# Side-chain recognition between an antibody Fv and mouse IGFBP-1

The target was the N-terminal domain of mouse insulin-like growth factor-binding protein 1 (IGFBP-1).

Target sequence: QPWHCAPCTAERLGLCPPVPASCPEISRPAGCGCCPTCALPMGAACGVATARCAQGLSCRALPGEPRPLHALTRGQGACVPE

Starting Fv, numbered sequentially along each chain: VH: QVQLQESGPGLVKPSETLSLTCTVSGFSVGRAIWHWVRQAPGKGLEWLGVINRYLRTDYNTPFTSRLTISVDTSKNQFSLKLSSVTAADTAVYYCARQSFWYLDHWGQGTLVTVSS VL: EIVLTQSPDFQSVTPKEKVTITCRASQSVGLYLHWYQQKPDQSPKLLIKHASILHSGIPSRFSGSGSGTDFTLTINSLEAEDAATYYCQQGKSAPPTFGQGTKLEIK

Here is the predicted structure of the unmutated complex.
Amino acid sequence: QPWHCAPCTAERLGLCPPVPASCPEISRPAGCGCCPTCALPMGAACGVATARCAQGLSCRALPGEPRPLHALTRGQGACVPE
Amino acid sequence: QVQLQESGPGLVKPSETLSLTCTVSGFSVGRAIWHWVRQAPGKGLEWLGVINRYLRTDYNTPFTSRLTISVDTSKNQFSLKLSSVTAADTAVYYCARQSFWYLDHWGQGTLVTVSS
Amino acid sequence: EIVLTQSPDFQSVTPKEKVTITCRASQSVGLYLHWYQQKPDQSPKLLIKHASILHSGIPSRFSGSGSGTDFTLTINSLEAEDAATYYCQQGKSAPPTFGQGTKLEIK
């Protein structure tokens, strides 16, 4: 039950905004979303609800952050090399 | 060693179609994102449009009715057609490759003059 | 559309001096701001990517800084070969846009 997501039907997918042609890496949706997104580049702000970081990067709280999990839930992480 | 080279007529008459080809060597045209950018004499850079690996295009708003960008993978080329040209379309035209979010390889540019 | 405004439009400079060029975006572009150099009769060349990262082969006298809306390109100890027009470009939002350019000439 806690991880149950509604199905991504053809109708839901048809409502997705197009990803720009200039997007270098299309990423799968965040969380239970259905729409493809553009993967975040190095240094981009990120968190649990944002698009995924590009391949080779992971979303980390900034150095010295006193509450890392809280920062990530607020989108205050950054995409950094793995 | 990626190299890009623009080619096409240097002179085009008003109302006709400007047609340019960018020949890519050292890299497959099917594996990257490709741009056209132009520069009128004495002026700055003007982005025209882009084509991606899935052949989707985005065009700068003033050009949406006149501009077509396409890819020919068999010749490792991508092309620009700009219809109904006027003197305002006189410019140096550049093709460029996108890496990540920036344009890291540019052709040498080709001047196209629109004149009767 | 994100408008990029560079300052100054033109600067006449003496070799070995420090030169600063600014780029201001009409809305935040984060770190997605890139700088290009265009020498007379040449195509643009990428200098700095993601606001502060030097592109491969670019001399260390070039540096970039800034985030959000305000960005700076710095040339420490200008050389004669640096006479060129410099453009900023944002890659955050389609369509990508360029600043109007800053032309540097040598006194």

All structures and changes in binding described here came from computation, not measurement.

## 1. Heavy-chain p.Asp58Val

Predicted binding was far weaker with heavy-chain p.Asp58Val. In the parent, this CDR-H2 aspartate lay against target Ala21 and hydrogen-bonded to its backbone. The variant could not be placed reliably, but valine's side chain cannot form that bond, a likely reason for the loss. The starting design remained the parent.

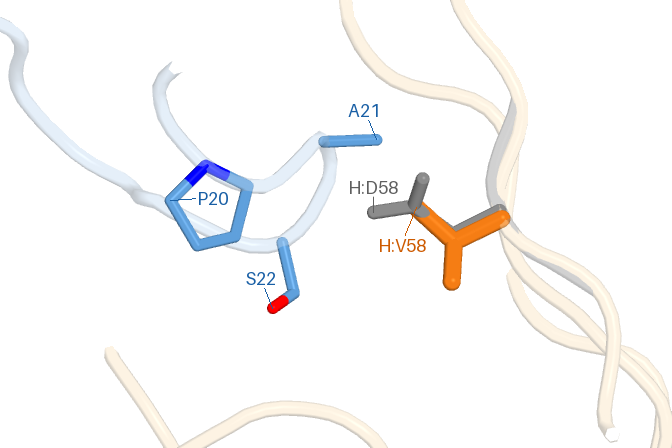
Heavy-chain p.Asp58Val is overlaid on the parent's pose, with the old side chain gray, the new one orange, and target Pro20, Ala21 and Ser22 blue. The close-ups each come from a single predicted structure, whose polar contacts are dashed; the text goes by what most predictions agree on, which may be fewer bonds.

## 2. Heavy-chain p.Gln98Pro

Heavy-chain p.Gln98Pro ranked far worse and was dropped. The CDR-H3 glutamine had packed against target Ser22 and hydrogen-bonded to its backbone. No dependable model of the new complex emerged. Proline lacks the amide needed for that bond and may also have distorted the loop.

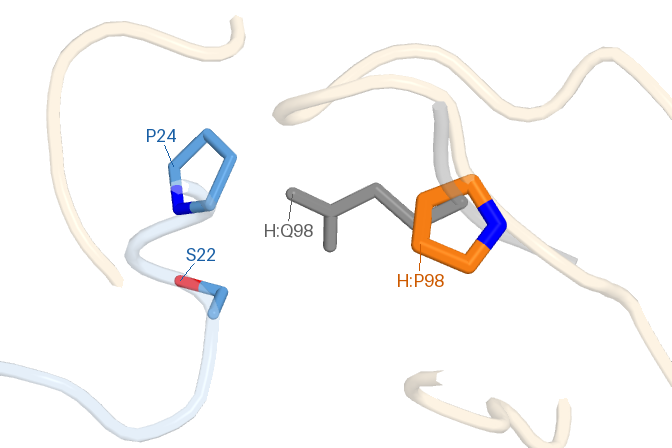
Heavy-chain p.Gln98Pro is overlaid on the parent's pose beside target Ser22 and Pro24.

## 3. Heavy-chain p.Val50Thr

With heavy-chain p.Val50Thr, predicted binding was essentially unchanged, and the parent was kept. The CDR-H2 valine had only grazed target Ala21 and Ser22, whereas the similarly sized threonine packed against both.

Light-chain Tyr32 gained a hydrogen bond to the backbone of target Met42, and light-chain Ala94 settled against target Pro20. However, heavy-chain Gln98 lost its packing on target Ser22, as did light-chain Leu31 on target Gly43. These shifts may have cancelled out.

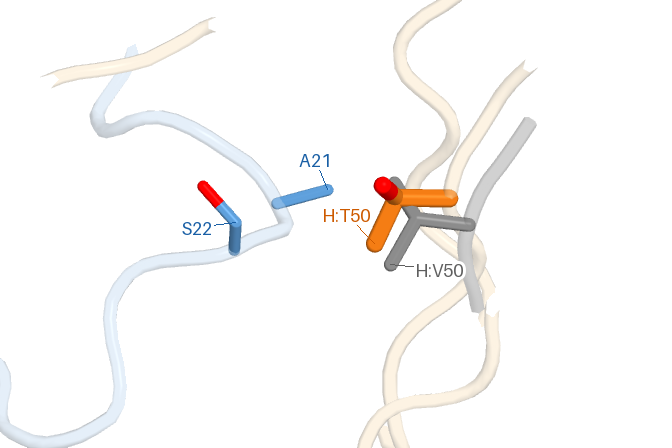
Heavy-chain p.Val50Thr is shown with target Ala21 and Ser22.

## 4. Heavy-chain p.Arg56Asn and light-chain p.Leu31Phe

The variant combining heavy-chain p.Arg56Asn and light-chain p.Leu31Phe was expected to be a weaker binder and was set aside. The CDR-H2 arginine had hydrogen-bonded to the backbone of target Val19, while the CDR-L1 leucine rested on target Gly43. Asparagine may have been too short or phenylalanine too bulky, but the new contacts were uncertain and neither mutation was tested alone.

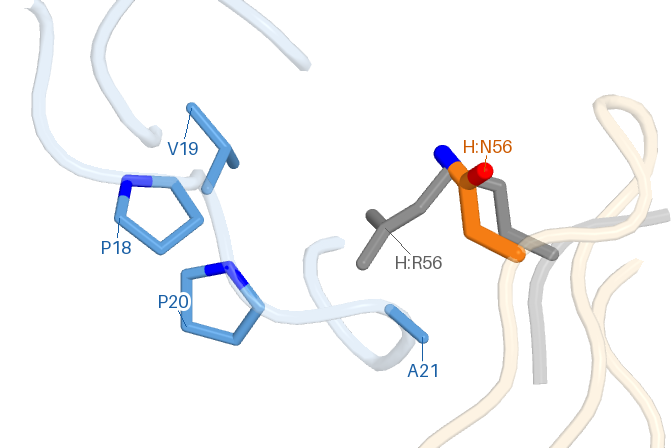
Heavy-chain p.Arg56Asn appears beside target Pro18, Val19, Pro20 and Ala21.

## 5. Heavy-chain p.Ile33Asn

The Fv carrying heavy-chain p.Ile33Asn was predicted to bind far more weakly, so isoleucine stayed. This CDR-H1 residue had packed against target Ser22. Although the variant's position was unresolved, a smaller, polar side chain plausibly failed to supply the same packing surface.

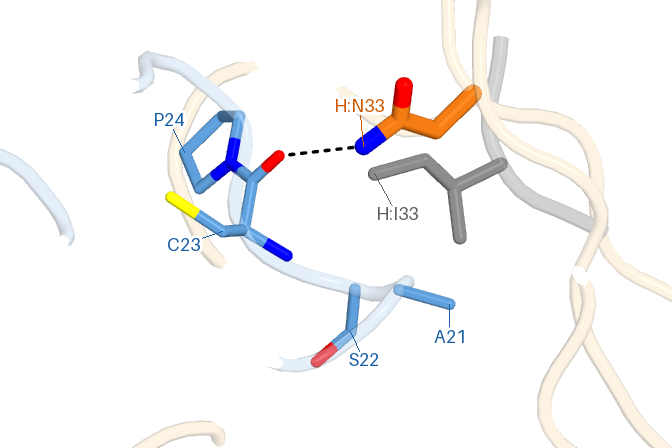
Heavy-chain p.Ile33Asn is shown with target Ala21, Ser22, Cys23 and Pro24.

## 6. Heavy-chain p.Ile33Pro

Heavy-chain p.Ile33Pro ranked far worse than the parent and was discarded. Its contacts could not be assigned with confidence. Proline is nonpolar, but its ring reaches less far and constrains the backbone, suggesting that packing against target Ser22 depended on shape as well as hydrophobicity.

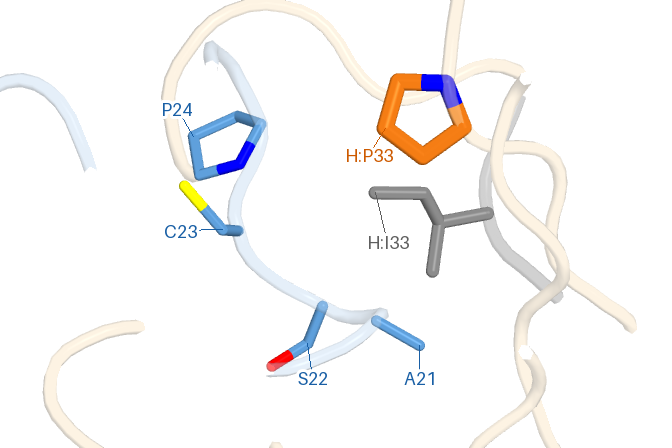
Heavy-chain p.Ile33Pro appears with target Ala21, Ser22, Cys23 and Pro24.

## 7. Light-chain p.Tyr32Leu

Predicted binding was stronger with light-chain p.Tyr32Leu, and this variant became the parent. Both side chains packed against target Pro41 from CDR-L1, so the contacts alone did not explain the gain. The smaller aliphatic leucine may simply have fitted the proline ring better.

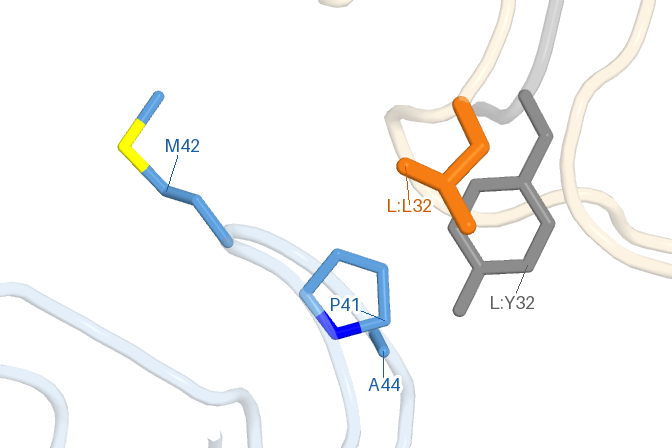
Light-chain p.Tyr32Leu is shown with target Pro41, Met42 and Ala44.

## 8. Heavy-chain p.His35Tyr and p.Asp58Leu

Together, heavy-chain p.His35Tyr and p.Asp58Leu ranked far worse, and neither was retained. The CDR-H1 histidine had made no consistent target contact, whereas the aspartate bonded to the backbone of target Ala21. No trustworthy arrangement was found for the variant. Losing that bond would fit trial 1, although the larger tyrosine could also have contributed.

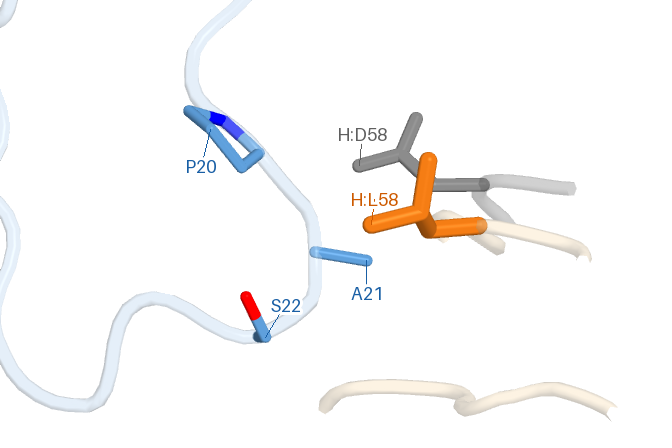
Heavy-chain p.Asp58Leu appears beside target Pro20, Ala21 and Ser22.

## 9. Heavy-chain p.Phe100Leu and light-chain p.Leu31Thr

The pairing of heavy-chain p.Phe100Leu with light-chain p.Leu31Thr ranked about level with the parent and did not replace it. In CDR-H3, leucine only brushed target Pro24, as phenylalanine had. In CDR-L1, packing against target Gly43 gave way to glancing contact with Met42 and Gly43. Neither original side chain appeared essential.

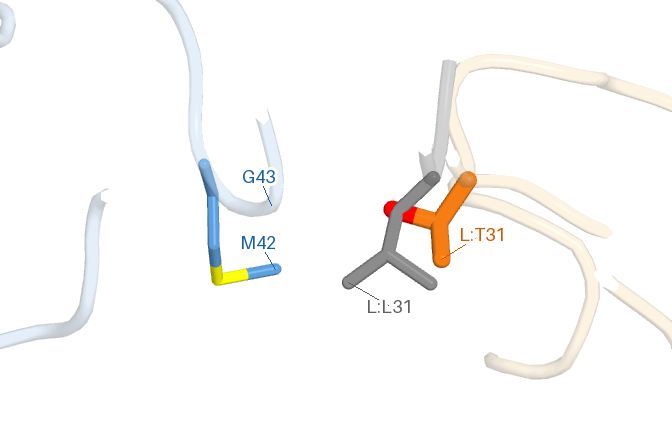
Light-chain p.Leu31Thr is shown with target Met42 and Gly43.

## 10. Heavy-chain p.Trp101Phe

Heavy-chain p.Trp101Phe was expected to give a weaker binder, and tryptophan was kept. Its broad ring system in CDR-H3 had spanned target Cys23, Pro24, Cys38 and Pro41. Phenylalanine lost Cys23 while keeping the others, so it probably covered this nonpolar patch less fully.

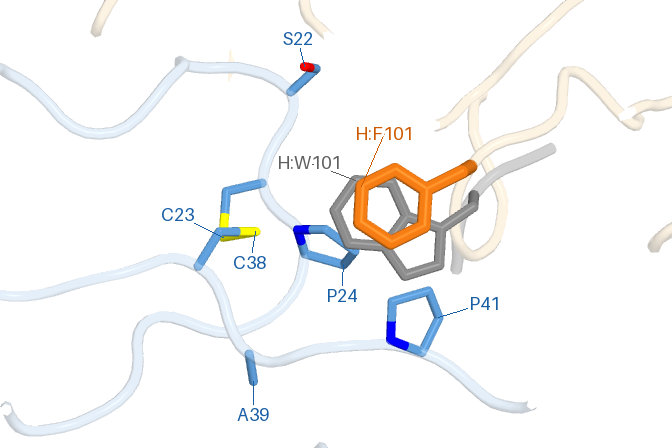
Heavy-chain p.Trp101Phe appears among target Ser22, Cys23, Pro24, Cys38, Ala39 and Pro41.

## 11. Heavy-chain p.Asn52Val and light-chain p.His50Tyr

With heavy-chain p.Asn52Val and light-chain p.His50Tyr, predicted binding was far weaker, and the parent stood. The CDR-H2 asparagine had packed against target Ala21 and hydrogen-bonded to its backbone, while the CDR-L2 histidine lay against target Met42. Valine's side chain cannot make that bond, but with two mutations and an uncertain binding geometry, the loss could not be assigned to either.

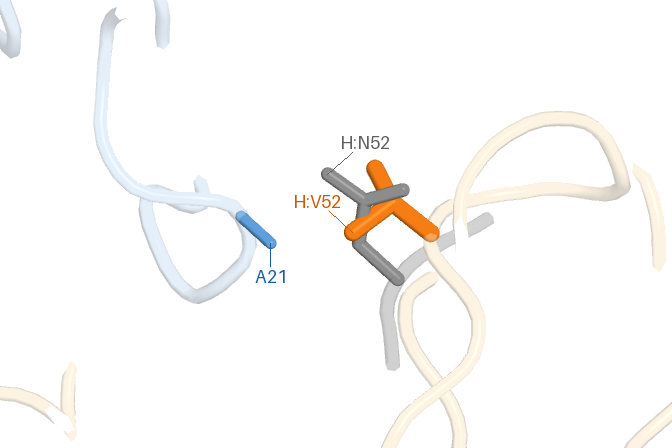
Heavy-chain p.Asn52Val is shown beside target Ala21.

## 12. Light-chain p.Ala94Val

The light-chain p.Ala94Val variant was predicted to bind more tightly and became the parent. Alanine in CDR-L3 had scarcely reached target Pro20, whereas valine packed against it. Heavy-chain Trp101 also gained contact with target Ala54. The added methyl groups probably filled a small gap beside the proline ring.

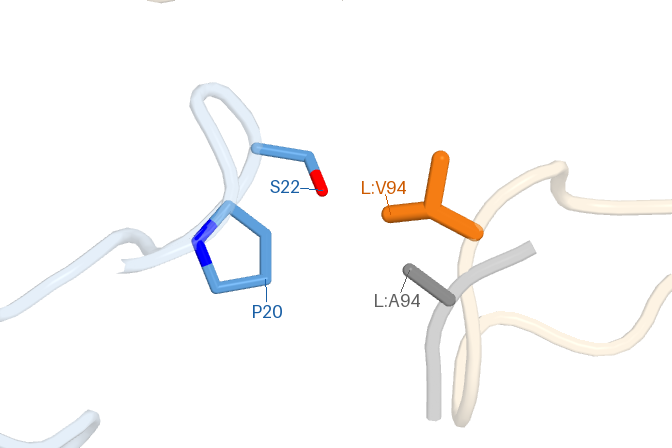
Light-chain p.Ala94Val appears with target Pro20 and Ser22.

## 13. Heavy-chain p.Phe100Ser and light-chain p.Gly91Ser

Heavy-chain p.Phe100Ser with light-chain p.Gly91Ser ranked better, and both were carried forward. The heavy-chain serine, like phenylalanine, only skimmed target Pro24, and the CDR-L3 position had no persistent target contact before or after.

Elsewhere, heavy-chain Trp101 packed against target Cys38 in place of Ala54. Light-chain Leu31 and His50 lost their packing on target Gly43 and Met42, respectively. These changes offered no clear explanation, and neither serine could be credited alone.

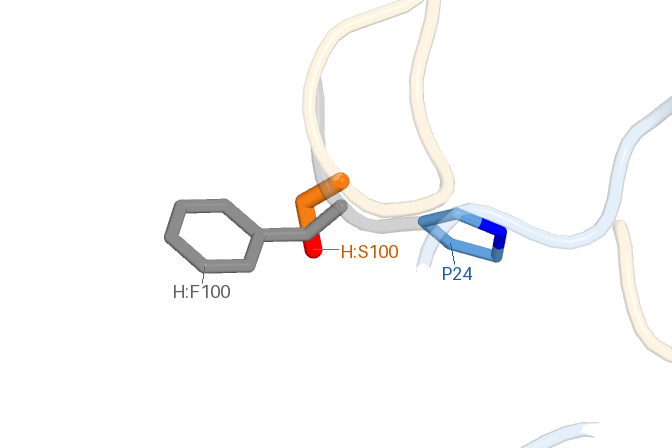
Heavy-chain p.Phe100Ser is shown beside target Pro24.

## 14. Heavy-chain p.Val50Tyr

Heavy-chain p.Val50Tyr made predicted binding far weaker and was rejected. Valine had lightly touched target Ala21 and Ser22, and the variant could not be positioned convincingly. Since threonine had been tolerated here, the likeliest inference was that an aromatic ring had too little room.

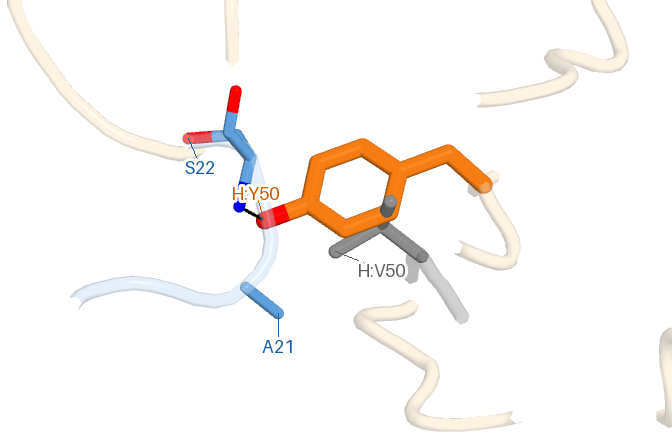
Heavy-chain p.Val50Tyr appears with target Ala21 and Ser22.

## 15. Heavy-chain p.Ile33Tyr and light-chain p.Leu32Tyr

The Fv with heavy-chain p.Ile33Tyr and light-chain p.Leu32Tyr was expected to be a far weaker binder and was not kept. Isoleucine had packed against target Ser22 and leucine against target Pro41, but the tyrosines' contacts were unresolved. The light-chain mutation reversed the favorable change of trial 7, and the heavy-chain ring may have crowded the target. Their separate costs remained unknown.

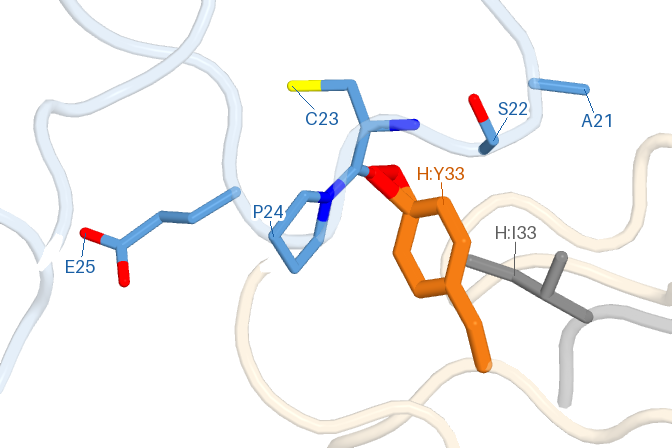
Heavy-chain p.Ile33Tyr is shown along target Ala21 to Glu25.

## 16. Heavy-chain p.Asp58Ile

Heavy-chain p.Asp58Ile ranked far worse, leaving the parent in place. The new complex was too uncertain to interpret. Like valine and leucine, isoleucine offers no side-chain hydrogen bond to the backbone of target Ala21, which suggested that this position needed a polar group.

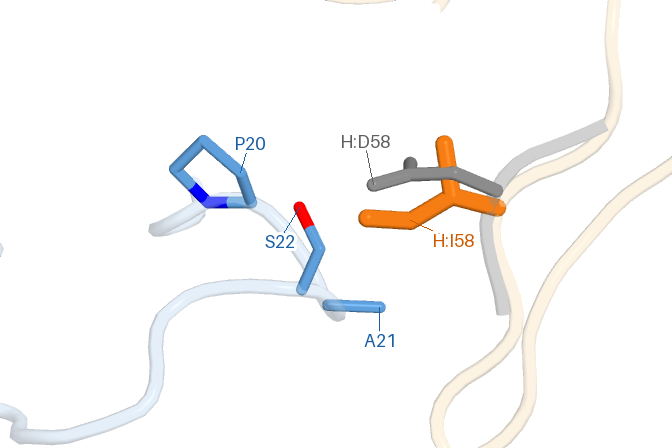
Heavy-chain p.Asp58Ile is overlaid on the parent's pose near target Pro20, Ala21 and Ser22.

## The resulting design and the target's preferences

The best design came from trial 13 and ranked far better than the start. It carried heavy-chain p.Phe100Ser and light-chain p.Tyr32Leu, p.Gly91Ser and p.Ala94Val, and its interface was predicted with moderate confidence.

Final sequence: VH: QVQLQESGPGLVKPSETLSLTCTVSGFSVGRAIWHWVRQAPGKGLEWLGVINRYLRTDYNTPFTSRLTISVDTSKNQFSLKLSSVTAADTAVYYCARQSSWYLDHWGQGTLVTVSS VL: EIVLTQSPDFQSVTPKEKVTITCRASQSVGLLLHWYQQKPDQSPKLLIKHASILHSGIPSRFSGSGSGTDFTLTINSLEAEDAATYYCQQSKSVPPTFGQGTKLEIK

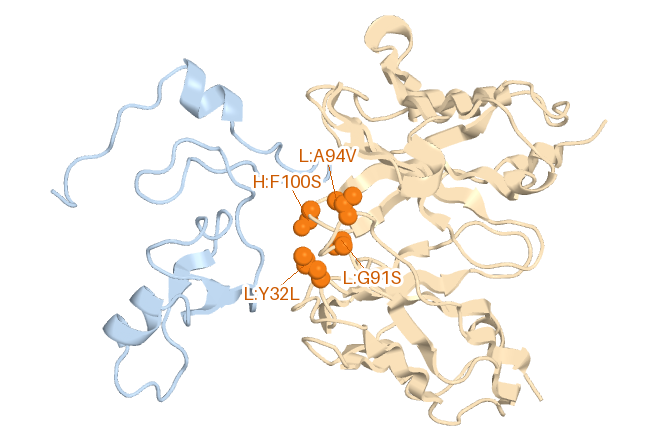
The whole final complex is shown with the target pale blue, the binder pale orange and side chains that differ from the start as orange spheres.

The predictions favored polar heavy-chain residues hydrogen-bonding to the target's loop backbone: Asn52 and Asp58 to target Ala21, Gln98 to target Ser22, and Arg53, which was never varied, to target Pro24. Around these, they favored well-fitted nonpolar side chains. Heavy-chain Ile33 rested on target Ser22, and the broad heavy-chain Trp101 covered target Pro24, Cys38 and Pro41. Modest aliphatic residues suited the target's prolines, with light-chain Leu32 on Pro41 and light-chain Val94 on Pro20. Heavy-chain position 100 and light-chain position 31 appeared more permissive.

The changes to avoid, on these predictions, were clearest in the heavy chain: an aliphatic residue at 58, proline at 33 or 98, asparagine at 33, a bulky ring at 50 and a smaller ring at 101.